# A Helical Minibinder Against Speriolin-like Protein

The starting design is a 68-residue minibinder that lays two helices against Speriolin-like protein. The target sequence may represent a single domain.

Target: MSWDPWPISLPPLLTEIQSFSSTEKDGRIVGEIAFQLDRRILAYVFPGVTRLYGFTVSNIPEKIKQTSIKSLDGSVDEKKLRELTHRYLTLTARLERLGYNRDVHPVFSEFLINTYGILKQRPDLRANPLHSSPAALRKLVIDVVPPKFLGDSLLLLTCLCELSKEDHKPLFAW

Starting design: NKYKKRFQKILKDLEEMMDDEEELKENEEKFMFLFERLEKIAKKSGDKQLLREFRSFRNEARRNPLFQ

Co-folded model of the target and the binder:
Amino acid sequence: MSWDPWPISLPPLLTEIQSFSSTEKDGRIVGEIAFQLDRRILAYVFPGVTRLYGFTVSNIPEKIKQTSIKSLDGSVDEKKLRELTHRYLTLTARLERLGYNRDVHPVFSEFLINTYGILKQRPDLRANPLHSSPAALRKLVIDVVPPKFLGDSLLLLTCLCELSKEDHKPLFAW
Amino acid sequence: NKYKKRFQKILKDLEEMMDDEEELKENEEKFMFLFERLEKIAKKSGDKQLLREFRSFRNEARRNPLFQ
């Protein structure tokens, strides 16, 4: 190796440039997984609500009460309250069988979204079918997320895949 | 300080989305989601500067024809 003073340093530089350029977009995919899961949870619990501004998975119990108040006299619509509560408990029981914790994972979803961001534009599925492949998304999460958050991040992906199968919408709906 | 970093990241995303009206139309739901998060961060922070920045951005967004 006497004629090559750079035995391995040049290839790592090129790899580092490619990794740097793709890391921010890959991170937004992690946040997108959390966003898409939360949207599906909210849509299931509140099927009659077309504008979900102000709704989060963390505040579902409060929003069930708020949306069950009759506009005419401010009294509680008991039938609606029971119906929305039943939808919420039904959905969380299904997700809890996968390991979802309704006291922990709504906040963890917010953490992923805040840390990684979300996709701002519809992805081009023809150029990159990654966003329709659970296996590819799982690999991406493993590559991006630190070990201490990996289990919960993969759990969110598992939950999203489960709900996507049931509602027949793509993993990333627009 | 953690609030400030999160706030600035979301604000940048919102400003970029507003620069392209066709993209904004296609992503209105995400814009409103991020806008709500910006508001929550400003209020939860207790930082008067962040609240003023949020109100300034809100006024700018209200002037956008898409939200008229």

All structures and binding outcomes here come from computation rather than measurement.

The binder's first helix makes mostly polar contacts: Asp13 forms salt bridges with target Arg28 and Lys120, and Glu16 pairs with the same lysine. The second helix sets Phe33 and Leu34 against a hydrophobic patch formed by target Phe35, Ile113 and Ile118. Beside them, binder Lys30 reaches target Glu32, while binder Met32 and Glu36 rest on target Tyr53.

Each variant is made from, and compared with, the best design so far, called the parent. Its mutations are carried forward only if it improves on that parent.

## 1. E23A

With E23A in place, the binder is predicted to bind about as well as before. Glu23, early in the second helix, only grazes target Gln121, and alanine makes no lasting contact. So marginal an interaction appears dispensable.

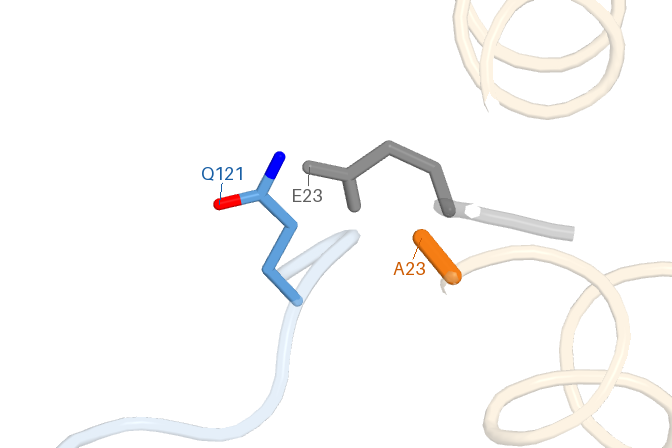
E23A near target Gln121, with the old side chain in gray, the new one in orange and the target residue in blue. These views use one predicted model apiece and draw its polar contacts as dashes; only those that persist from model to model count as bonds in the text.

## 2. F33G

With F33G, the modelled engagement of the target is far worse than the parent's. The binder's phenyl ring lies against target Phe35, Ile113 and Ile118, and with glycine no reliable binding arrangement emerges. Lost hydrophobic burial is a likely cause, and glycine's flexibility may also weaken the helix.

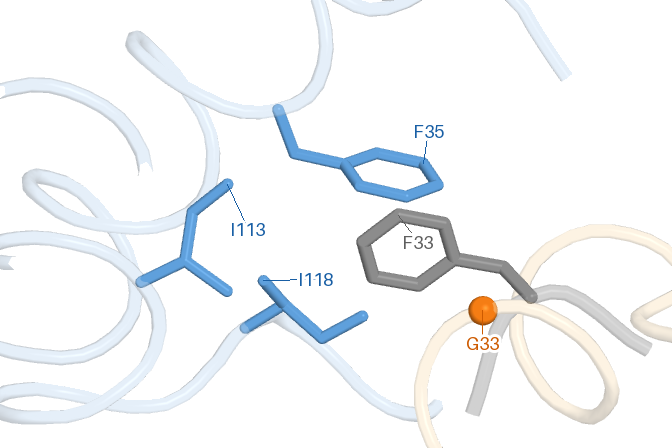
F33G beside target Phe35, Ile113 and Ile118.

## 3. K5M

According to the prediction, K5M makes the binder better at holding the target. Neither lysine nor methionine maintains a target contact from this first-helix position, so the contacts do not explain the gain. The variant becomes the parent.

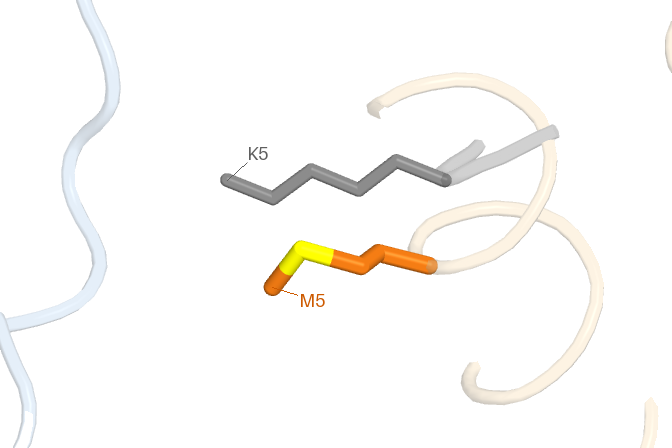
K5M, with no target residue near enough to be drawn.

## 4. R6Q

With R6Q in place, the binder is expected to bind better. In the parent, Arg6 of the first helix only brushes target Asn114. Glutamine packs against that residue and hydrogen-bonds to target Thr115, suggesting that a shorter, neutral amide suits this polar surface.

Contacts also appear between binder Lys9 and target Tyr116, binder Glu28 and target Tyr53, and binder Arg37 and target Glu110, so both helices may settle more closely. R6Q joins K5M in the parent.

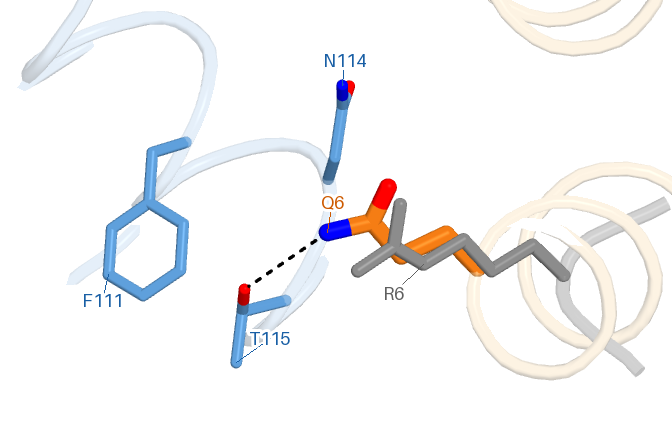
R6Q with target Phe111, Asn114 and Thr115.

## 5. N27E

With N27E, the target is predicted to be engaged about as well as by the parent. Binder Asn27 hydrogen-bonds to target Trp174 and the backbone of target Lys120. Glutamate, which lacks the amide's hydrogen-bond donor, keeps only the tryptophan bond. A salt bridge from binder Glu26 to target Arg122 also disappears without evident cost.

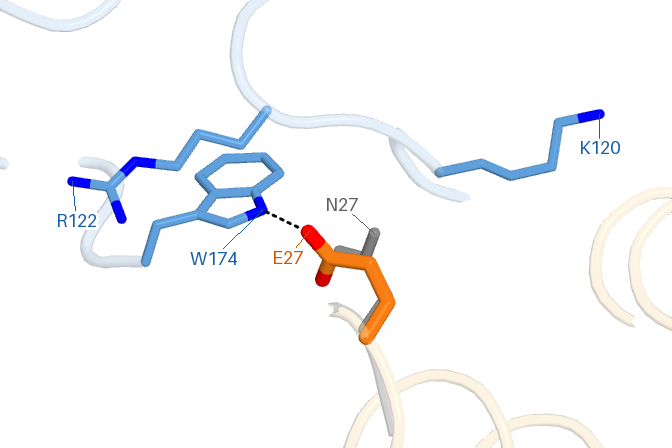
N27E with target Lys120, Arg122 and Trp174.

## 6. D13S

By the prediction, D13S makes the binder far worse at holding the target. Aspartate pairs with target Arg28 and Lys120, whereas the smaller, uncharged serine scarcely reaches either. Binder Glu36 also loses its packing against target Tyr53. The carboxylate probably anchors the first helix at this basic site.

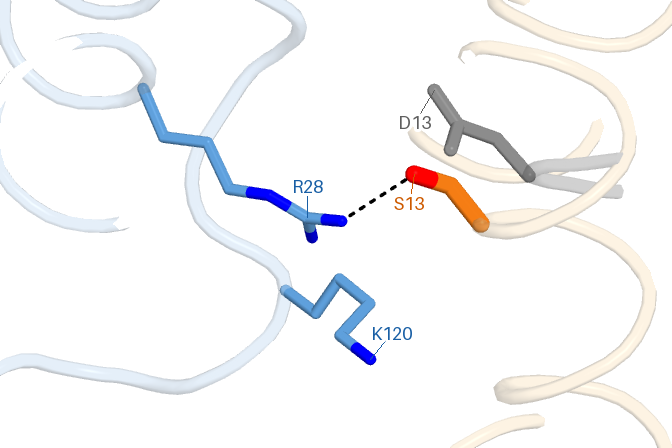
D13S with target Arg28 and Lys120.

## 7. K30L

With K30L in place, the binder is predicted to bind far worse. Lys30 lays its hydrocarbon stem against target Phe35, Ile118 and Trp174, while its charged tip pairs with target Glu32 and hydrogen-bonds to the backbone of target Leu119. Leucine holds no steady contact, and the binder docks differently. The site seems to require both reach and a positive end group, neither of which leucine offers.

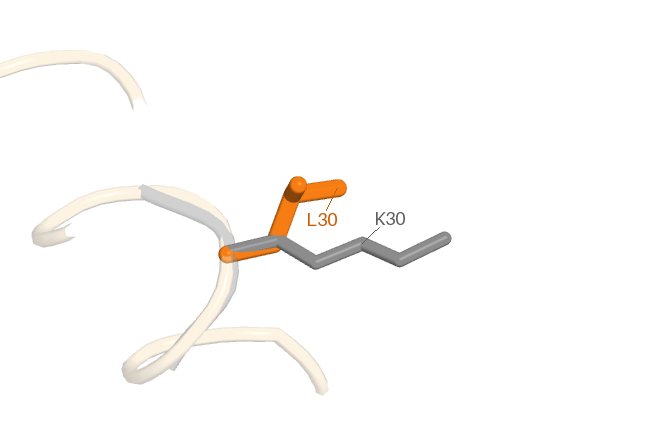
K30L, with the parent binder laid onto the variant's pose and no target residue close enough to draw.

## 8. D13S+F33D

With D13S+F33D, computed engagement is far worse than the parent's, and the binder cannot be placed with confidence. The variant removes the charge facing target Arg28 and Lys120 and puts a carboxylate where a ring meets target Phe35 and Ile113. Burying a charge among nonpolar groups is generally costly, but D13S is already very damaging alone, so the share due to F33D is unknown.

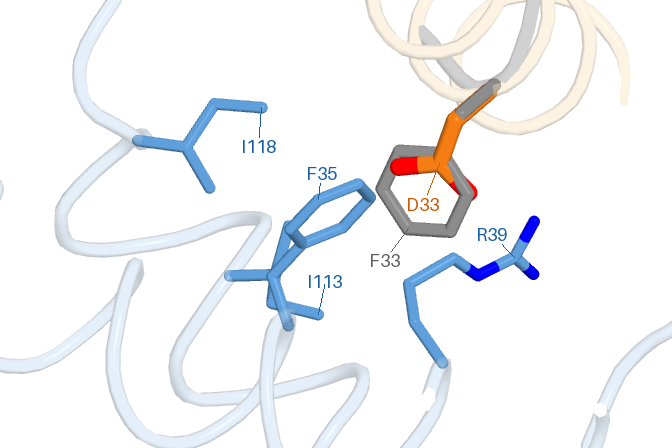
F33D, laid onto the parent's pose, with target Phe35, Arg39, Ile113 and Ile118.

## 9. Q6Y+K9I

The prediction is that Q6Y+K9I makes the binder far worse at holding the target. In the parent, Gln6 meets target Asn114 and Thr115, while Lys9 pairs with target Glu24 and packs against target Tyr116. The new tyrosine instead lies against target Trp6, and the isoleucine against target Leu14.

Binder Tyr3 and Ile41 also meet target Trp6, with Ile41 leaving target Asn114. These new nonpolar contacts apparently fail to replace the polar ones, although neither mutation can be blamed separately.

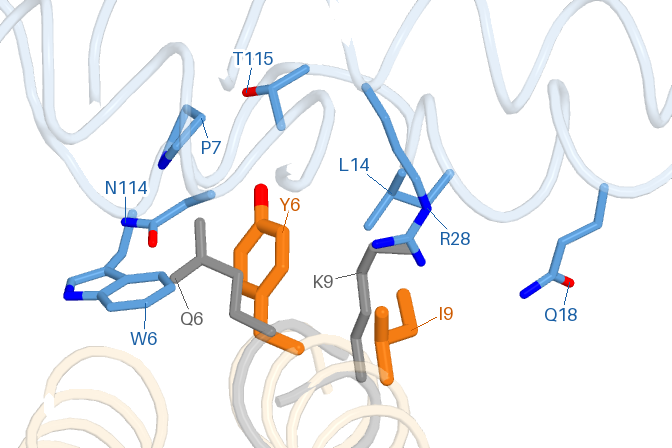
Q6Y+K9I with target residues including Trp6, Leu14, Asn114 and Thr115.

## 10. L34W

With L34W in place, the binder is expected to bind far worse. Leu34 rests on target Ile118, and the tryptophan variant has no dependable pose. Both side chains are hydrophobic, so the likely difficulty is fitting a large, rigid indole into the space that leucine occupies.

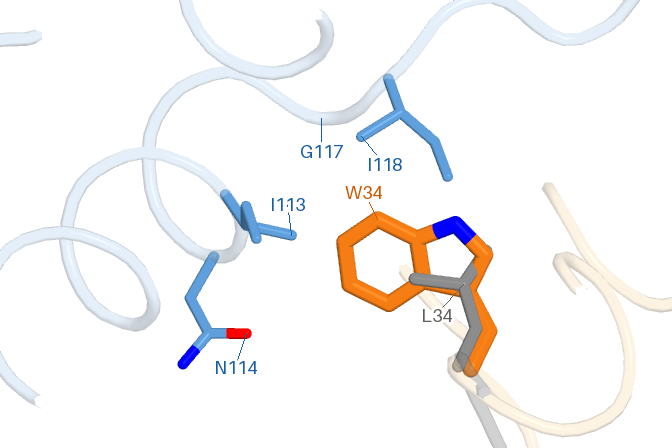
L34W with target Ile113, Asn114, Gly117 and Ile118.

## 11. K2L+K30R

With K2L+K30R, the target is predicted to be engaged better than by the parent. Binder Lys2 has no steady partner, whereas Leu2 packs against target Leu10, and binder Met5 now reaches target Leu14. Arg30 preserves the lysine's contacts with target Glu32, Phe35, Ile118, Leu119 and Trp174, consistent with a site that accepts a long cation.

The arginine does sit near the like charge of target Arg39, and binder Asn27 loses its bond to the backbone of target Lys120. Neither mutation is tested alone, so the gain belongs to the pair, and both enter the parent.

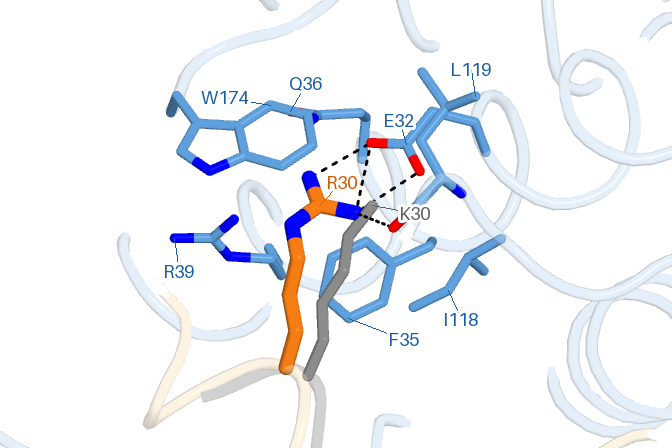
K30R with target Glu32, Phe35, Gln36, Arg39, Ile118, Leu119 and Trp174.

## 12. E26D

According to the prediction, E26D leaves the binder's hold about the same. Glu26 has no steady contact in this parent, and aspartate only skims target Trp174. Binder Leu2 loses its packing against target Leu10, which suggests that this contact is not essential.

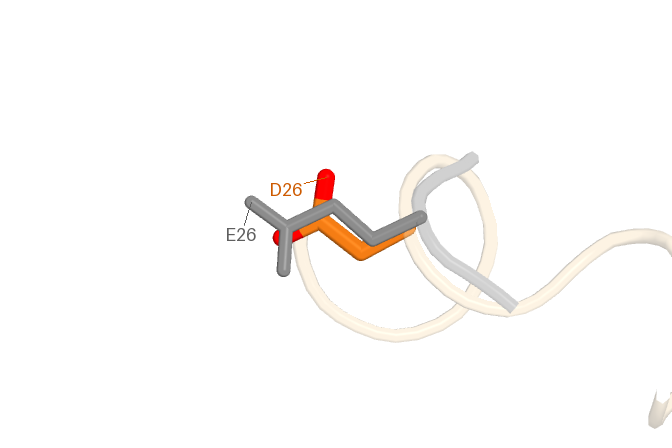
E26D, with no target residue within drawing range.

## 13. M32P

With M32P in place, the binder is predicted to bind far worse. Proline still touches target Tyr53, as methionine does, but it lacks the backbone amide hydrogen that a helix relies on. Binder Asp13 loses its salt bridge and packing with target Lys120, and binder Asn27 loses its bond to target Trp174.

New contacts, including binder Phe33 against target Arg39 and Leu42, do not compensate. A distorted second helix could account for such widespread changes.

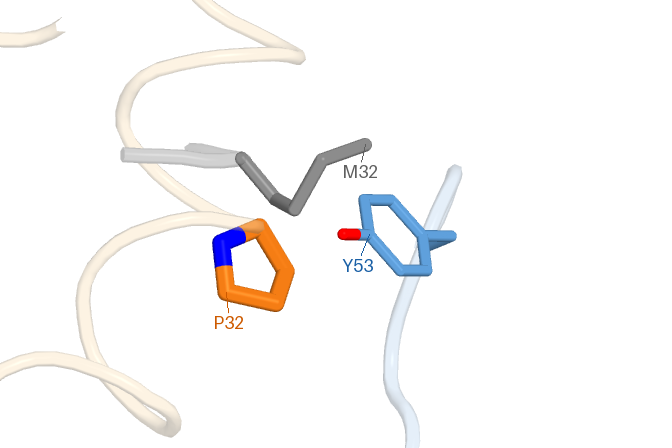
M32P beside target Tyr53.

## 14. K44R

With K44R, modelled engagement roughly matches the parent's. Lys44, late in the second helix, lightly touches target Trp6, while arginine forms a salt bridge with target Glu110. An ion pair at the rim may gain little over leaving both charges in water.

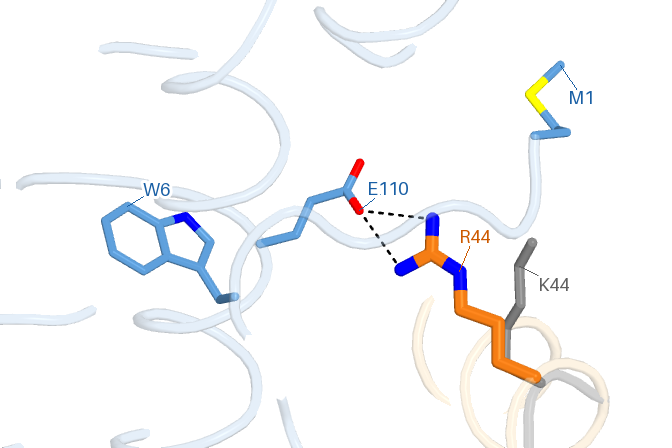
K44R with target Met1, Trp6 and Glu110.

## 15. K44A

By the prediction, K44A makes the binder neither clearly better nor worse at holding the target. Alanine gives up the lysine's faint contact with target Trp6 and gains none. Since lysine, arginine and alanine fare alike, this position appears to contribute little.

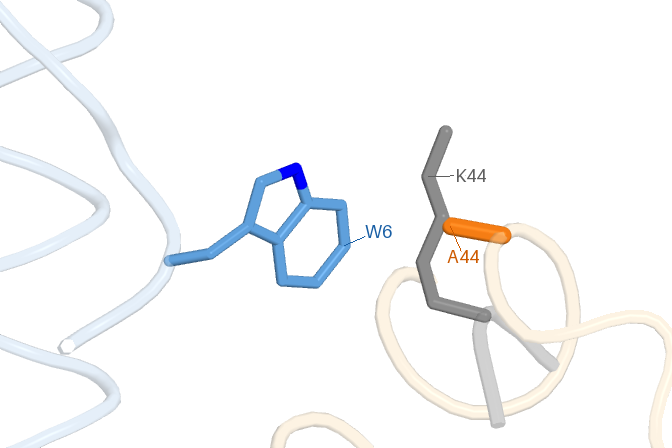
K44A near target Trp6.

## 16. K40V

With K40V in place, the binder is expected to bind much as before. Lys40 of the second helix makes only glancing contact with target Thr56 and Glu110, and valine has no steady partner. There is probably little here to lose.

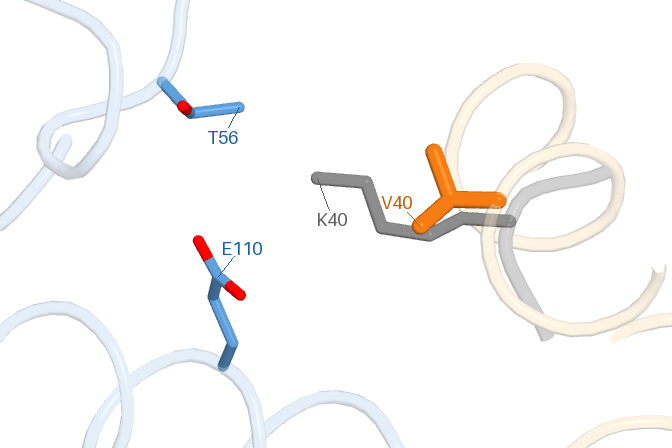
K40V with target Thr56 and Glu110.

## 17. M5S

With M5S, the target is predicted to be engaged about as well as by the parent. Serine gives up the methionine's packing against target Leu14 without a clear penalty. The earlier benefit of K5M may therefore owe more to removing lysine than to adding methionine, though the two comparisons involve different parents.

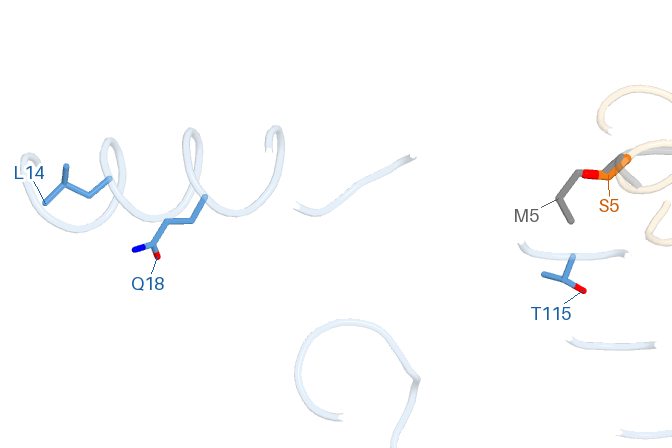
M5S with target Leu14, Gln18 and Thr115.

## 18. K9R+F33Y

According to the prediction, K9R+F33Y leaves the binder's hold roughly unchanged. Lys9 pairs with target Glu24 and packs against target Thr115 and Tyr116, close to the like charge of target Arg28. Arginine exchanges these contacts for a hydrogen bond to the Thr115 backbone.

Binder Tyr33 keeps an aromatic ring against target Phe35 and Ile113, but no longer against Ile118. Both conservative mutations may be tolerated, or their effects may offset each other.

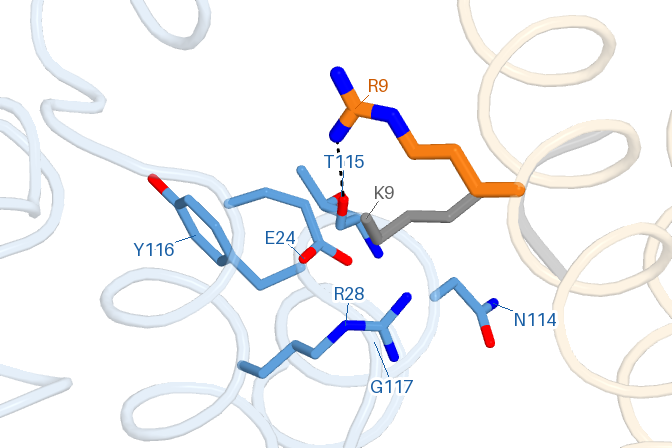
K9R with target Glu24, Arg28, Asn114, Thr115, Tyr116 and Gly117.

## The final design and the target's preferences

The best design carries K2L+K5M+R6Q+K30R. It is predicted to bind far better than the starting design, and its interface is modelled with confidence.

Final design: NLYKMQFQKILKDLEEMMDDEEELKENEERFMFLFERLEKIAKKSGDKQLLREFRSFRNEARRNPLFQ

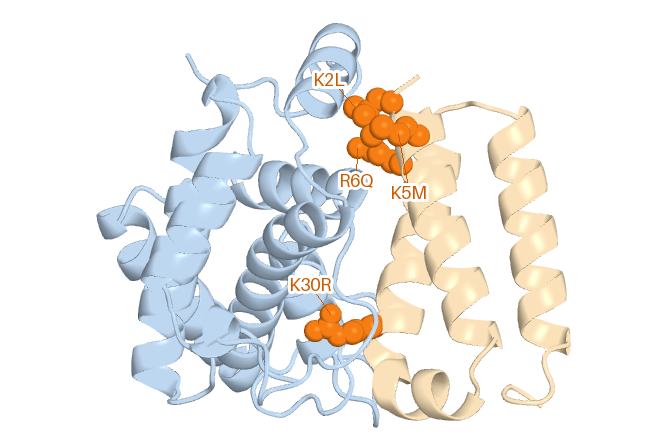
The final complex, with the target in pale blue, the binder in pale orange and the side chains that differ from the start as orange spheres.

On the binder's second helix, the predictions favor an aromatic ring at position 33 and a leucine-sized side chain at 34, covering the patch of target Phe35, Ile113 and Ile118. Position 30 calls for lysine or arginine, long enough to lie along nonpolar surface and still deliver a charge to target Glu32.

On the first helix, they favor aspartate at 13, facing target Arg28 and Lys120, and glutamine at 6, against target Asn114 and Thr115. A basic residue at 9 and leucine at 2 are compatible with good predicted binding, though both positions are varied only in paired mutations. Position 5 accepts methionine or serine, and the substitutions tried at 23, 26, 27, 40 and 44 make little difference.

The predictions argue against removing the ring at 33, neutralizing 13 or 30, placing tryptophan at 34, making 6 and 9 hydrophobic together, or interrupting the second helix with proline at 32.